A binder for this site on the beta/gamma crystallin of Edaphobacter modestus had to reconcile several kinds of chemistry. Acidic and basic side chains lay among exposed hydrophobic ones, on a surface assembled from helices, strands and loops, so a group that suited one patch could be costly beside another.

The target sequence was: MRRGSLLFLSVILLGAKQQPAHYPLPKSADITIGQPQWKQGDIDADSCRQYHLTPEQIRKQFRTYRLLSPGDVHDSYTVFQCWINGTVKVAGKTFTWESRPGNLMETNWPDGAKKMLGGKPSGELKD

The starting binder was a nanobody (VHH): QVQLVESGGGLVQAGGSLRLSCAASGFTLFIFYMHWYRQAPGKEREWVAAIRVKDGRTHYADSVKGRFTISRDNAKNTVYLQMNSLKPEDTAVYYCNVSYLDRSFTEYDYWGQGTQVTVSS

In silico complex, binder last:
Amino acid sequence: MRRGSLLFLSVILLGAKQQPAHYPLPKSADITIGQPQWKQGDIDADSCRQYHLTPEQIRKQFRTYRLLSPGDVHDSYTVFQCWINGTVKVAGKTFTWESRPGNLMETNWPDGAKKMLGGKPSGELKD
Amino acid sequence: QVQLVESGGGLVQAGGSLRLSCAASGFTLFIFYMHWYRQAPGKEREWVAAIRVKDGRTHYADSVKGRFTISRDNAKNTVYLQMNSLKPEDTAVYYCNVSYLDRSFTEYDYWGQGTQVTVSS
């Protein structure tokens, strides 16, 4: 009678089922968009100069981007050396986001835990 | 986690060449960019060259375009700076820098200790 071991495996599986694929914002979310940021060097200049965000684009990213693992980011995405930071405020609580060219966003919405979200994978070139 | 070891610096006459190396270790790292910077005595550190690891795209400061070439050895996680047609104004300590994300998506910059390049007239 191996009591406990199979029950612990079941609990682990239930914990994994609590991570949704998407993290949409409610209509009531108050979005603040910061200034563009970049690292020194011109390696990403064309993509970085063109990168700007509106509140609707941020809502679309939260609605359509999916949860990524670190391996997903490494294998499928280009991490451009520029970004825009911002916040979302929902029911008096403030959460952060960081959006980059190449369809990547980091956020702690909605639970305070840092996560990486991504849109269509960028492949090797011209994403 | 990341360890950077620069080598290849030294004394060279103007018009000469040197090749700098930067070996990066820490195989759990998601290194996305590798850079060379330099700092001459009494001056601010300046960016020299960069390479994007995923696709090998390169960029250079205007002061070194056509003379310096950044490259990467895919088999050895090592970046190089080939410096040709060296001038006395290239005299500086040259630093390797990497940009990476850890498994918690925290972004880091790491710097090597630097290697001295001295170009005599």

All structures and binding outcomes here were computed, and none was measured. Each variant was made from the best design up to that point, called the template.

The first variant changed leucine 101 to tyrosine in the binder's CDR3, a probable improvement in predicted binding. Leu101 had made no lasting contact, whereas Tyr101 hydrogen-bonded to the backbone of target His74, and binder Phe32 and Ser99 gained contacts with target Gln81. The longer, hydroxyl-bearing side chain apparently reached a surface that leucine could not. This variant became the template.

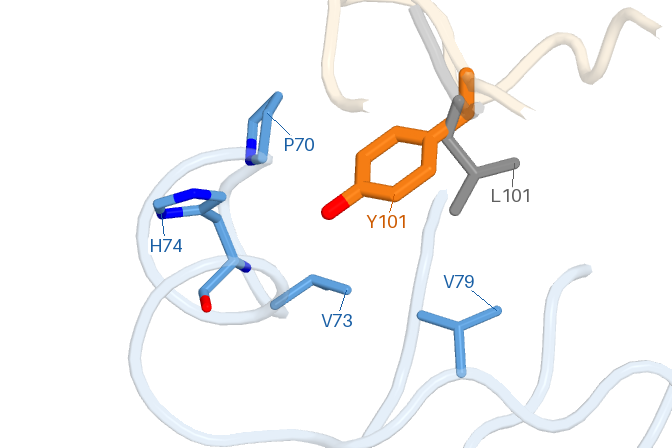
Leucine 101 (gray) to tyrosine (orange), with target Pro70, Val73, His74 and Val79 in blue. Only one of the repeated predictions is pictured each time, with dashes for its possible hydrogen bonds; the text counts only contacts that most of the models share.

The variant combining tyrosine 101 to glutamate with phenylalanine 105 to tryptophan, both in CDR3, was expected to bind far less tightly than the template. Tyr101 had bonded to target His74, and Phe105 had rested on target Ser69, Pro70, Val73 and Met116. The new complex could not be modelled reliably, and this variant could not separate the effects of the two mutations. It was discarded.

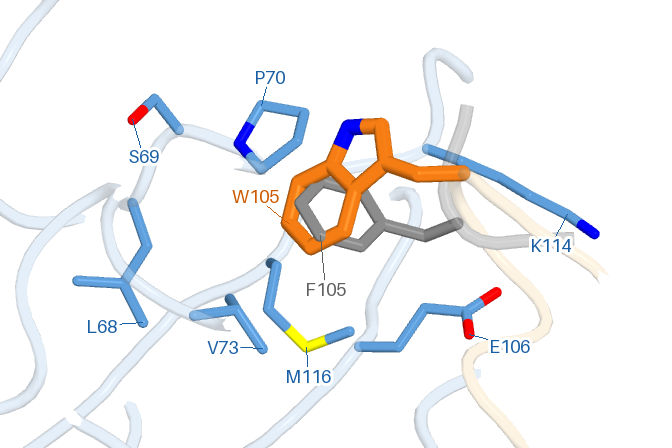
Phenylalanine 105 to tryptophan, near target Ser69, Pro70, Val73 and Met116.

With serine 104 changed to aspartate in CDR3, predicted affinity fell sharply, and the template was retained. Ser104 had only grazed target Lys114, and the variant found no dependable binding position. An acid near a lysine might have seemed favorable, so the contacts did not explain the loss.

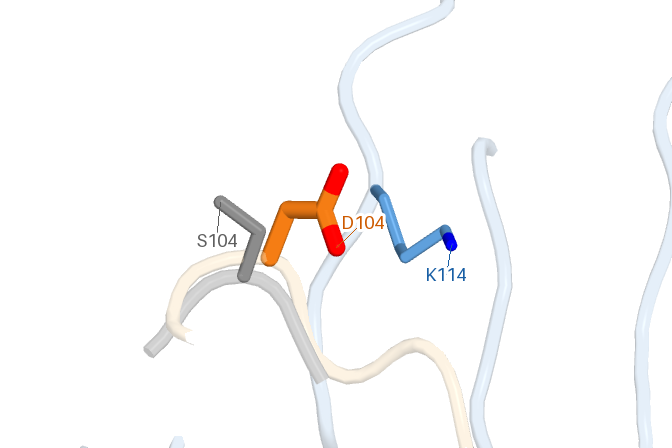
Serine 104 to aspartate, beside target Lys114.

As for aspartate 109 to glutamate in CDR3, the modelled binder ended up binding worse. Asp109 had formed a salt bridge with Lys39 on a target strand, but Glu109 hardly met that lysine. Since the charge was unchanged, the extra methylene probably put the carboxylate out of position. Aspartate was kept.

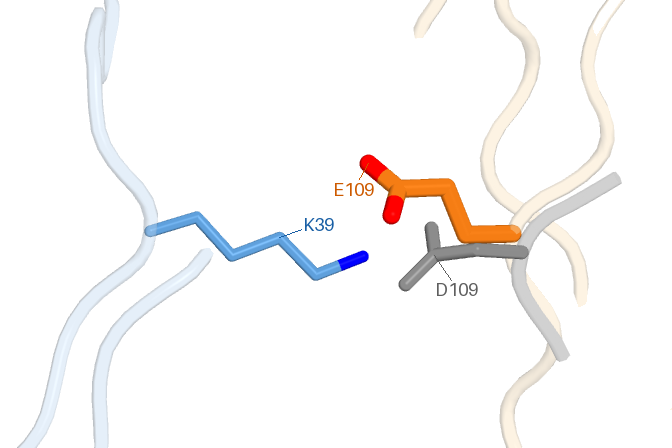
Aspartate 109 to glutamate, beside target Lys39.

Changing tyrosine 33 to arginine in CDR1 together with tyrosine 108 to glutamate in CDR3 gave a predicted improvement. In the template, Tyr33 had simply lain against target Gln81. Arg33 kept that contact, formed salt bridges with target Asp42 and Asp44, and hydrogen-bonded to the backbone of target Val79. Position 108 made no persistent contact before or after. A cation reaching the acidic patch was thus the likelier cause, although neither mutation was tested alone. Both were carried forward.

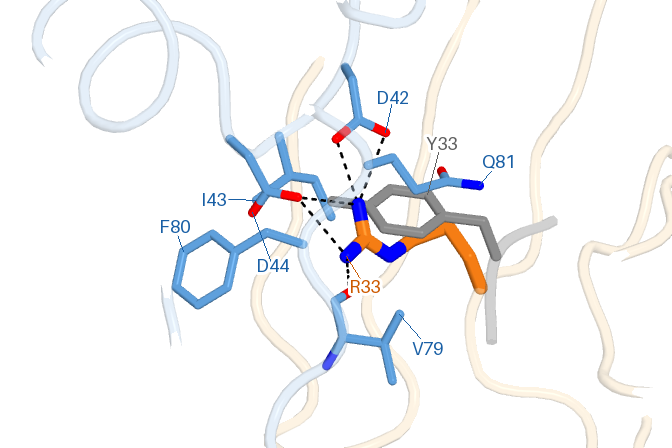
Tyrosine 33 to arginine, with target Asp42, Asp44, Val79 and Gln81.

The variant carrying lysine 54 to aspartate in CDR2 and serine 104 to glutamate in CDR3 was predicted to bind much more weakly and was dropped. Lys54 had hydrogen-bonded to the backbone of target His74, Asp75 and Gly123 while lying along Tyr77, Glu124 and Leu125. Ser104 had made a backbone hydrogen bond with target Lys114. No trustworthy complex emerged for the variant. Aspartate cannot replace lysine as a donor to backbone carbonyls, but an acid at 104 had already done badly alone, so either mutation could have been responsible.

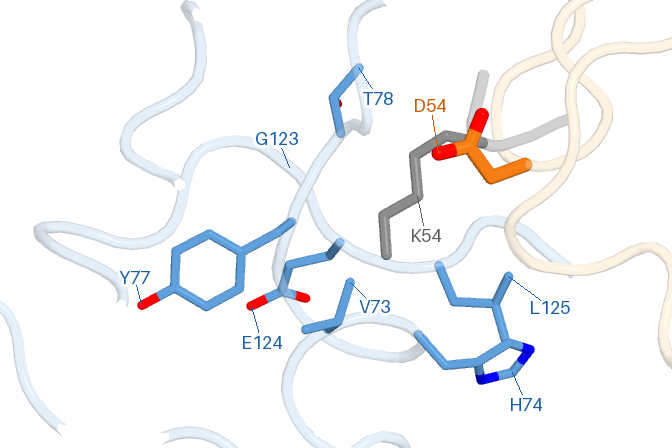
Lysine 54 to aspartate, laid onto the template's pose, with target His74, Tyr77, Gly123, Glu124 and Leu125.

When phenylalanine 105 was changed to glycine in CDR3, computed affinity dropped far below that of the template. The mutation removed the ring that had covered target Ser69, Pro70, Val73 and Met116, and the binder could no longer be placed with confidence. Lost hydrophobic burial was the likely cause, perhaps compounded by a more flexible loop. The template stood.

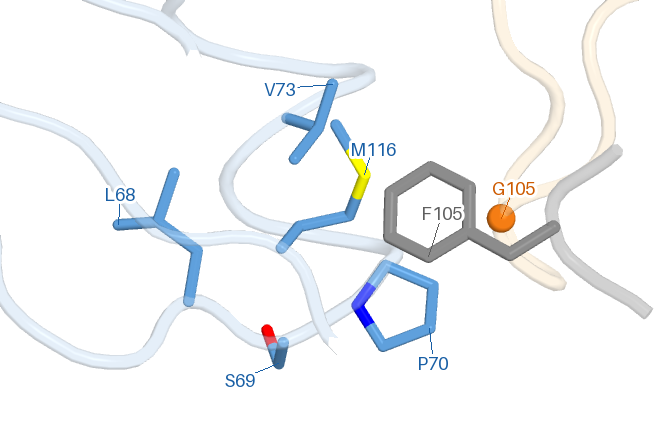
Phenylalanine 105 to glycine, with target Ser69, Pro70, Val73 and Met116.

As for phenylalanine 105 to tryptophan alone, the binder was predicted to bind better. Trp105 retained the contacts with target Ser69, Pro70, Val73 and Met116 and added Lys115, suggesting that the larger ring covered the patch more fully. Binder Glu107 gained a salt bridge to target Lys39 as Ser99 lost its hydrogen bond there. The result pointed to Glu101 as the liability in the earlier pairing, although the template had since changed. Trp105 was adopted.

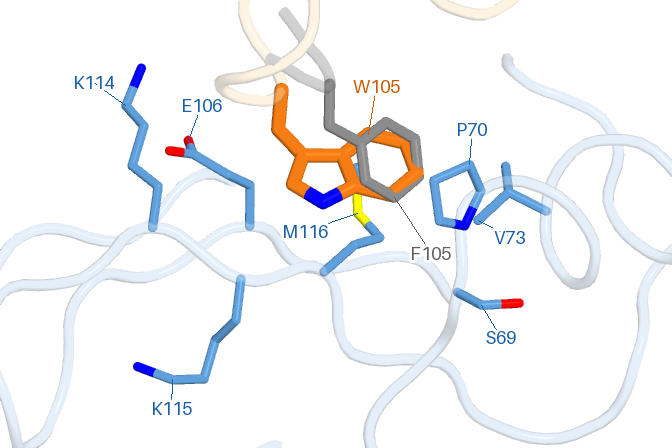
Phenylalanine 105 to tryptophan, with target Ser69, Pro70, Val73, Lys115 and Met116.

Isoleucine 51 to leucine in CDR2 was a probable wash for predicted binding. Both isomers merely brushed target Ile43, so the exchange presumably mattered little, despite some rearranged contacts at binder Lys54 and Ser99. Isoleucine remained.

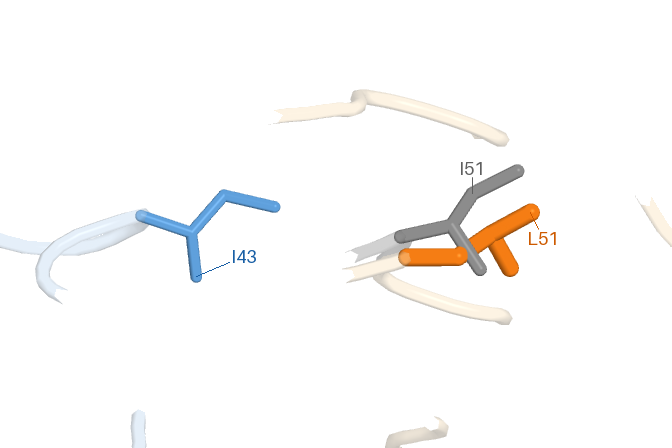
Isoleucine 51 to leucine, near target Ile43.

The variant pairing aspartate 55 to alanine in CDR2 with serine 99 to aspartate in CDR3 was expected to bind far less tightly than the template. Asp55 had rested against target Lys126, and Ser99 had hydrogen-bonded to target Gln81. With both replaced, the model settled on no reliable arrangement, leaving their separate contributions unresolved. Neither mutation was kept.

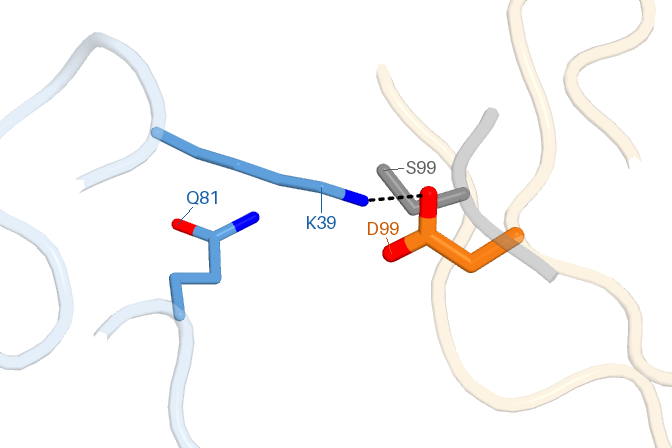
Serine 99 to aspartate, with target Lys39 and Gln81.

On reverting tyrosine 101 to leucine in CDR3, predicted affinity decreased. In this template Tyr101 lay against target Val79 and Met116, whereas leucine scarcely reached Val79. Tyrosine had now been favored in two backgrounds with different contacts, which suggested that its reach mattered more than any particular hydrogen bond. It was retained.

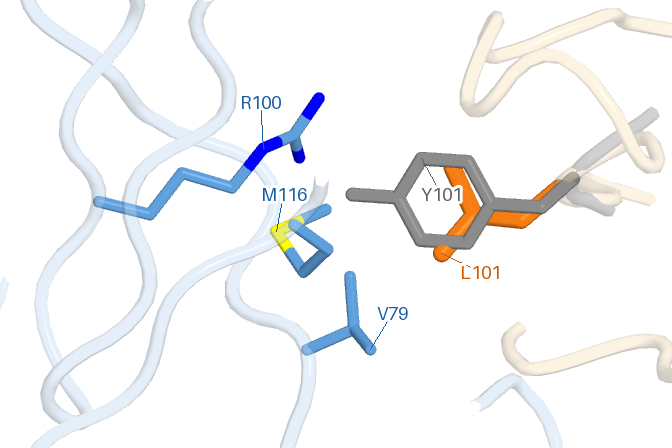
Tyrosine 101 to leucine, with target Val79, Arg100 and Met116.

As for arginine 57 to aspartate in CDR2, modelled binding ended up far worse. Arg57 had leaned on target Ile43, while Asp57 held no stable contact. The binder shifted, and its Lys54 lost contact with target Gly123 and Glu124. Because Ile43 lies between target Asp42 and Asp44, charge repulsion plausibly added to the lost packing. The mutation was rejected.

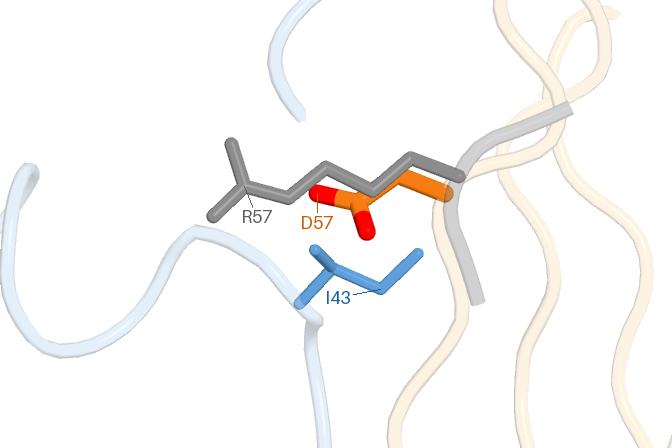
Arginine 57 to aspartate, near target Ile43.

Arginine 52 to asparagine in CDR2 was a predicted impairment. Arg52 had formed a salt bridge with target Asp44 and lain across Ile43 and Thr78. The shorter, neutral asparagine lost the bridge and only skimmed those residues. Binder Arg57 picked up a salt bridge to Asp44, apparently without making up the difference, and the template was unchanged.

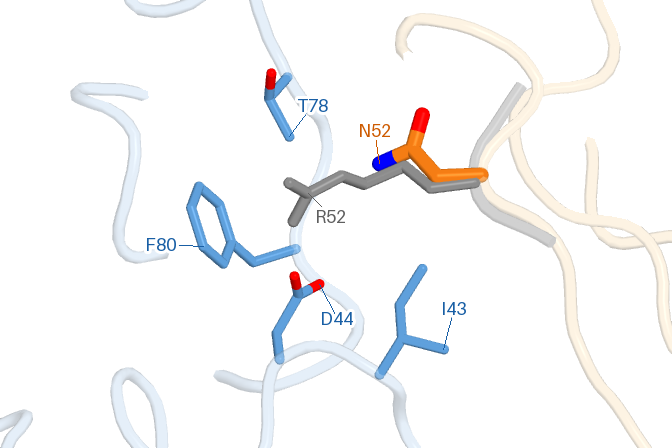
Arginine 52 to asparagine, with target Ile43, Asp44, Thr78 and Phe80.

The variant with only serine 99 changed to aspartate in CDR3 was expected to bind far more weakly and was set aside. Serine had hydrogen-bonded to target Gln81, and aspartate again yielded no credible complex. This mutation was therefore enough to account for the earlier paired loss, leaving the effect of Ala55 unknown. Despite the nearby target Lys39, the position may have been too enclosed for a carboxylate.

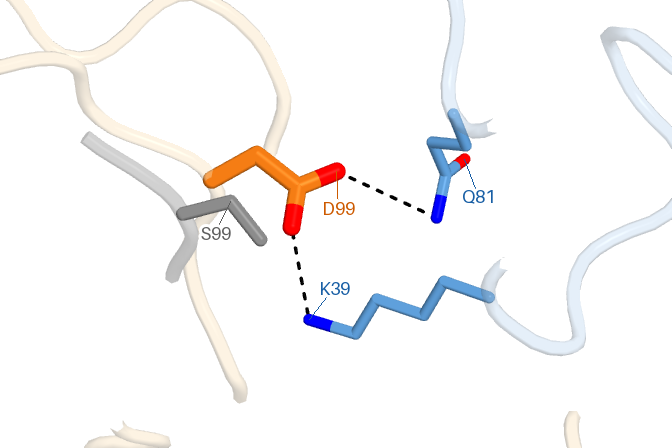
Serine 99 to aspartate as a single mutation, with target Lys39 and Gln81.

With phenylalanine 30 changed to methionine and phenylalanine 32 to tyrosine in CDR1, computed affinity decreased greatly. Phe30 had covered target Pro70, Val73 and His74, whereas Met30 made only glancing contacts. Tyr32 kept the contact with target Val79 but lost Gln81, and binder Lys54 lost part of its network. A flexible chain probably replaced the ring poorly against the target helix, but neither mutation was isolated. Both phenylalanines stayed.

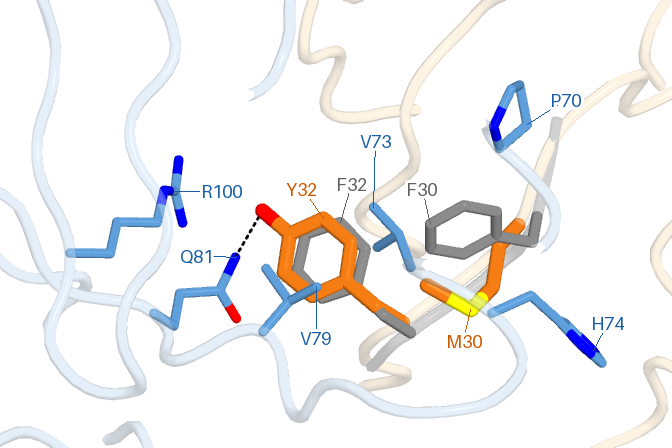
Phenylalanine 30 to methionine and phenylalanine 32 to tyrosine, with target Pro70, Val73, His74, Val79 and Gln81.

As for leucine 29 to phenylalanine in CDR1 with arginine 52 to glutamine in CDR2, the binder was predicted to bind worse. Position 29 touched target Pro70 with either side chain. Gln52 hydrogen-bonded to the backbone of target Val79 but gave up the Asp44 salt bridge and the packing against Ile43 and Thr78. The resemblance to the asparagine variant suggested that losing arginine was the main cost, though Phe29 was not tested alone. Neither mutation was adopted.

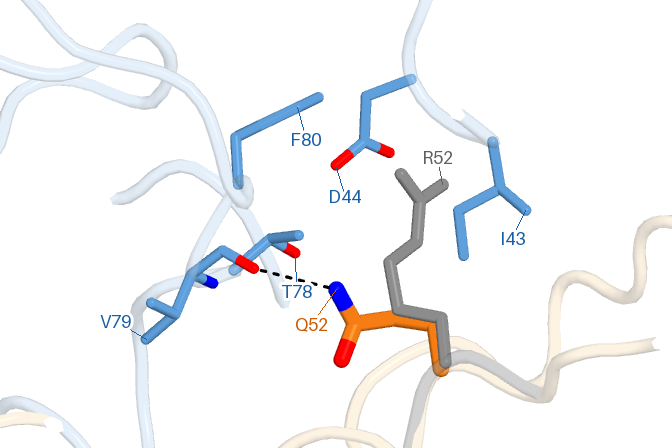
Arginine 52 to glutamine, with target Ile43, Asp44, Thr78 and Val79.

The best design overall combined leucine 101 to tyrosine, tyrosine 33 to arginine, tyrosine 108 to glutamate and phenylalanine 105 to tryptophan. Its interface was modelled with confidence, and it was predicted to bind far better than the starting nanobody.

Its sequence was: QVQLVESGGGLVQAGGSLRLSCAASGFTLFIFRMHWYRQAPGKEREWVAAIRVKDGRTHYADSVKGRFTISRDNAKNTVYLQMNSLKPEDTAVYYCNVSYYDRSWTEEDYWGQGTQVTVSS

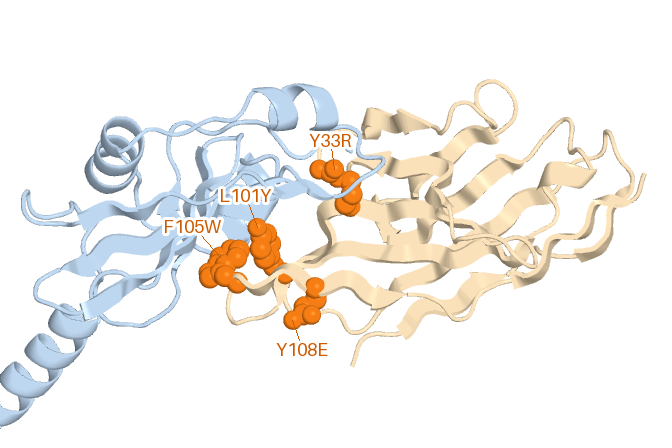
The final complex, with the target in pale blue, the binder in pale orange and the side chains that differ from the start as orange spheres.

The predictions favored a binder that matched each patch separately. Facing target Asp42, Ile43 and Asp44, they favored arginines at binder positions 52 and 57, and probably 33. Over the hydrophobic surface of target Pro70, Val73, Val79 and Met116, they favored large aromatics: tryptophan at 105, tyrosine at 101 and, judged as a pair, phenylalanines at 30 and 32. Target Lys39 and Arg100 were met by binder Glu107, with Asp109 preferred over glutamate beside Lys39. Binder Lys54 engaged the target backbone and C-terminal loop, though its contribution was never isolated, and a small, neutral Ser99 suited target Gln81. The predictions disfavored removing these rings or shortening the arginines at 52 and 57. They also disfavored new acids at the interface: aspartate alone was very costly at 57, 99 and 104, as were paired mutations that placed an acid at 54 or 101.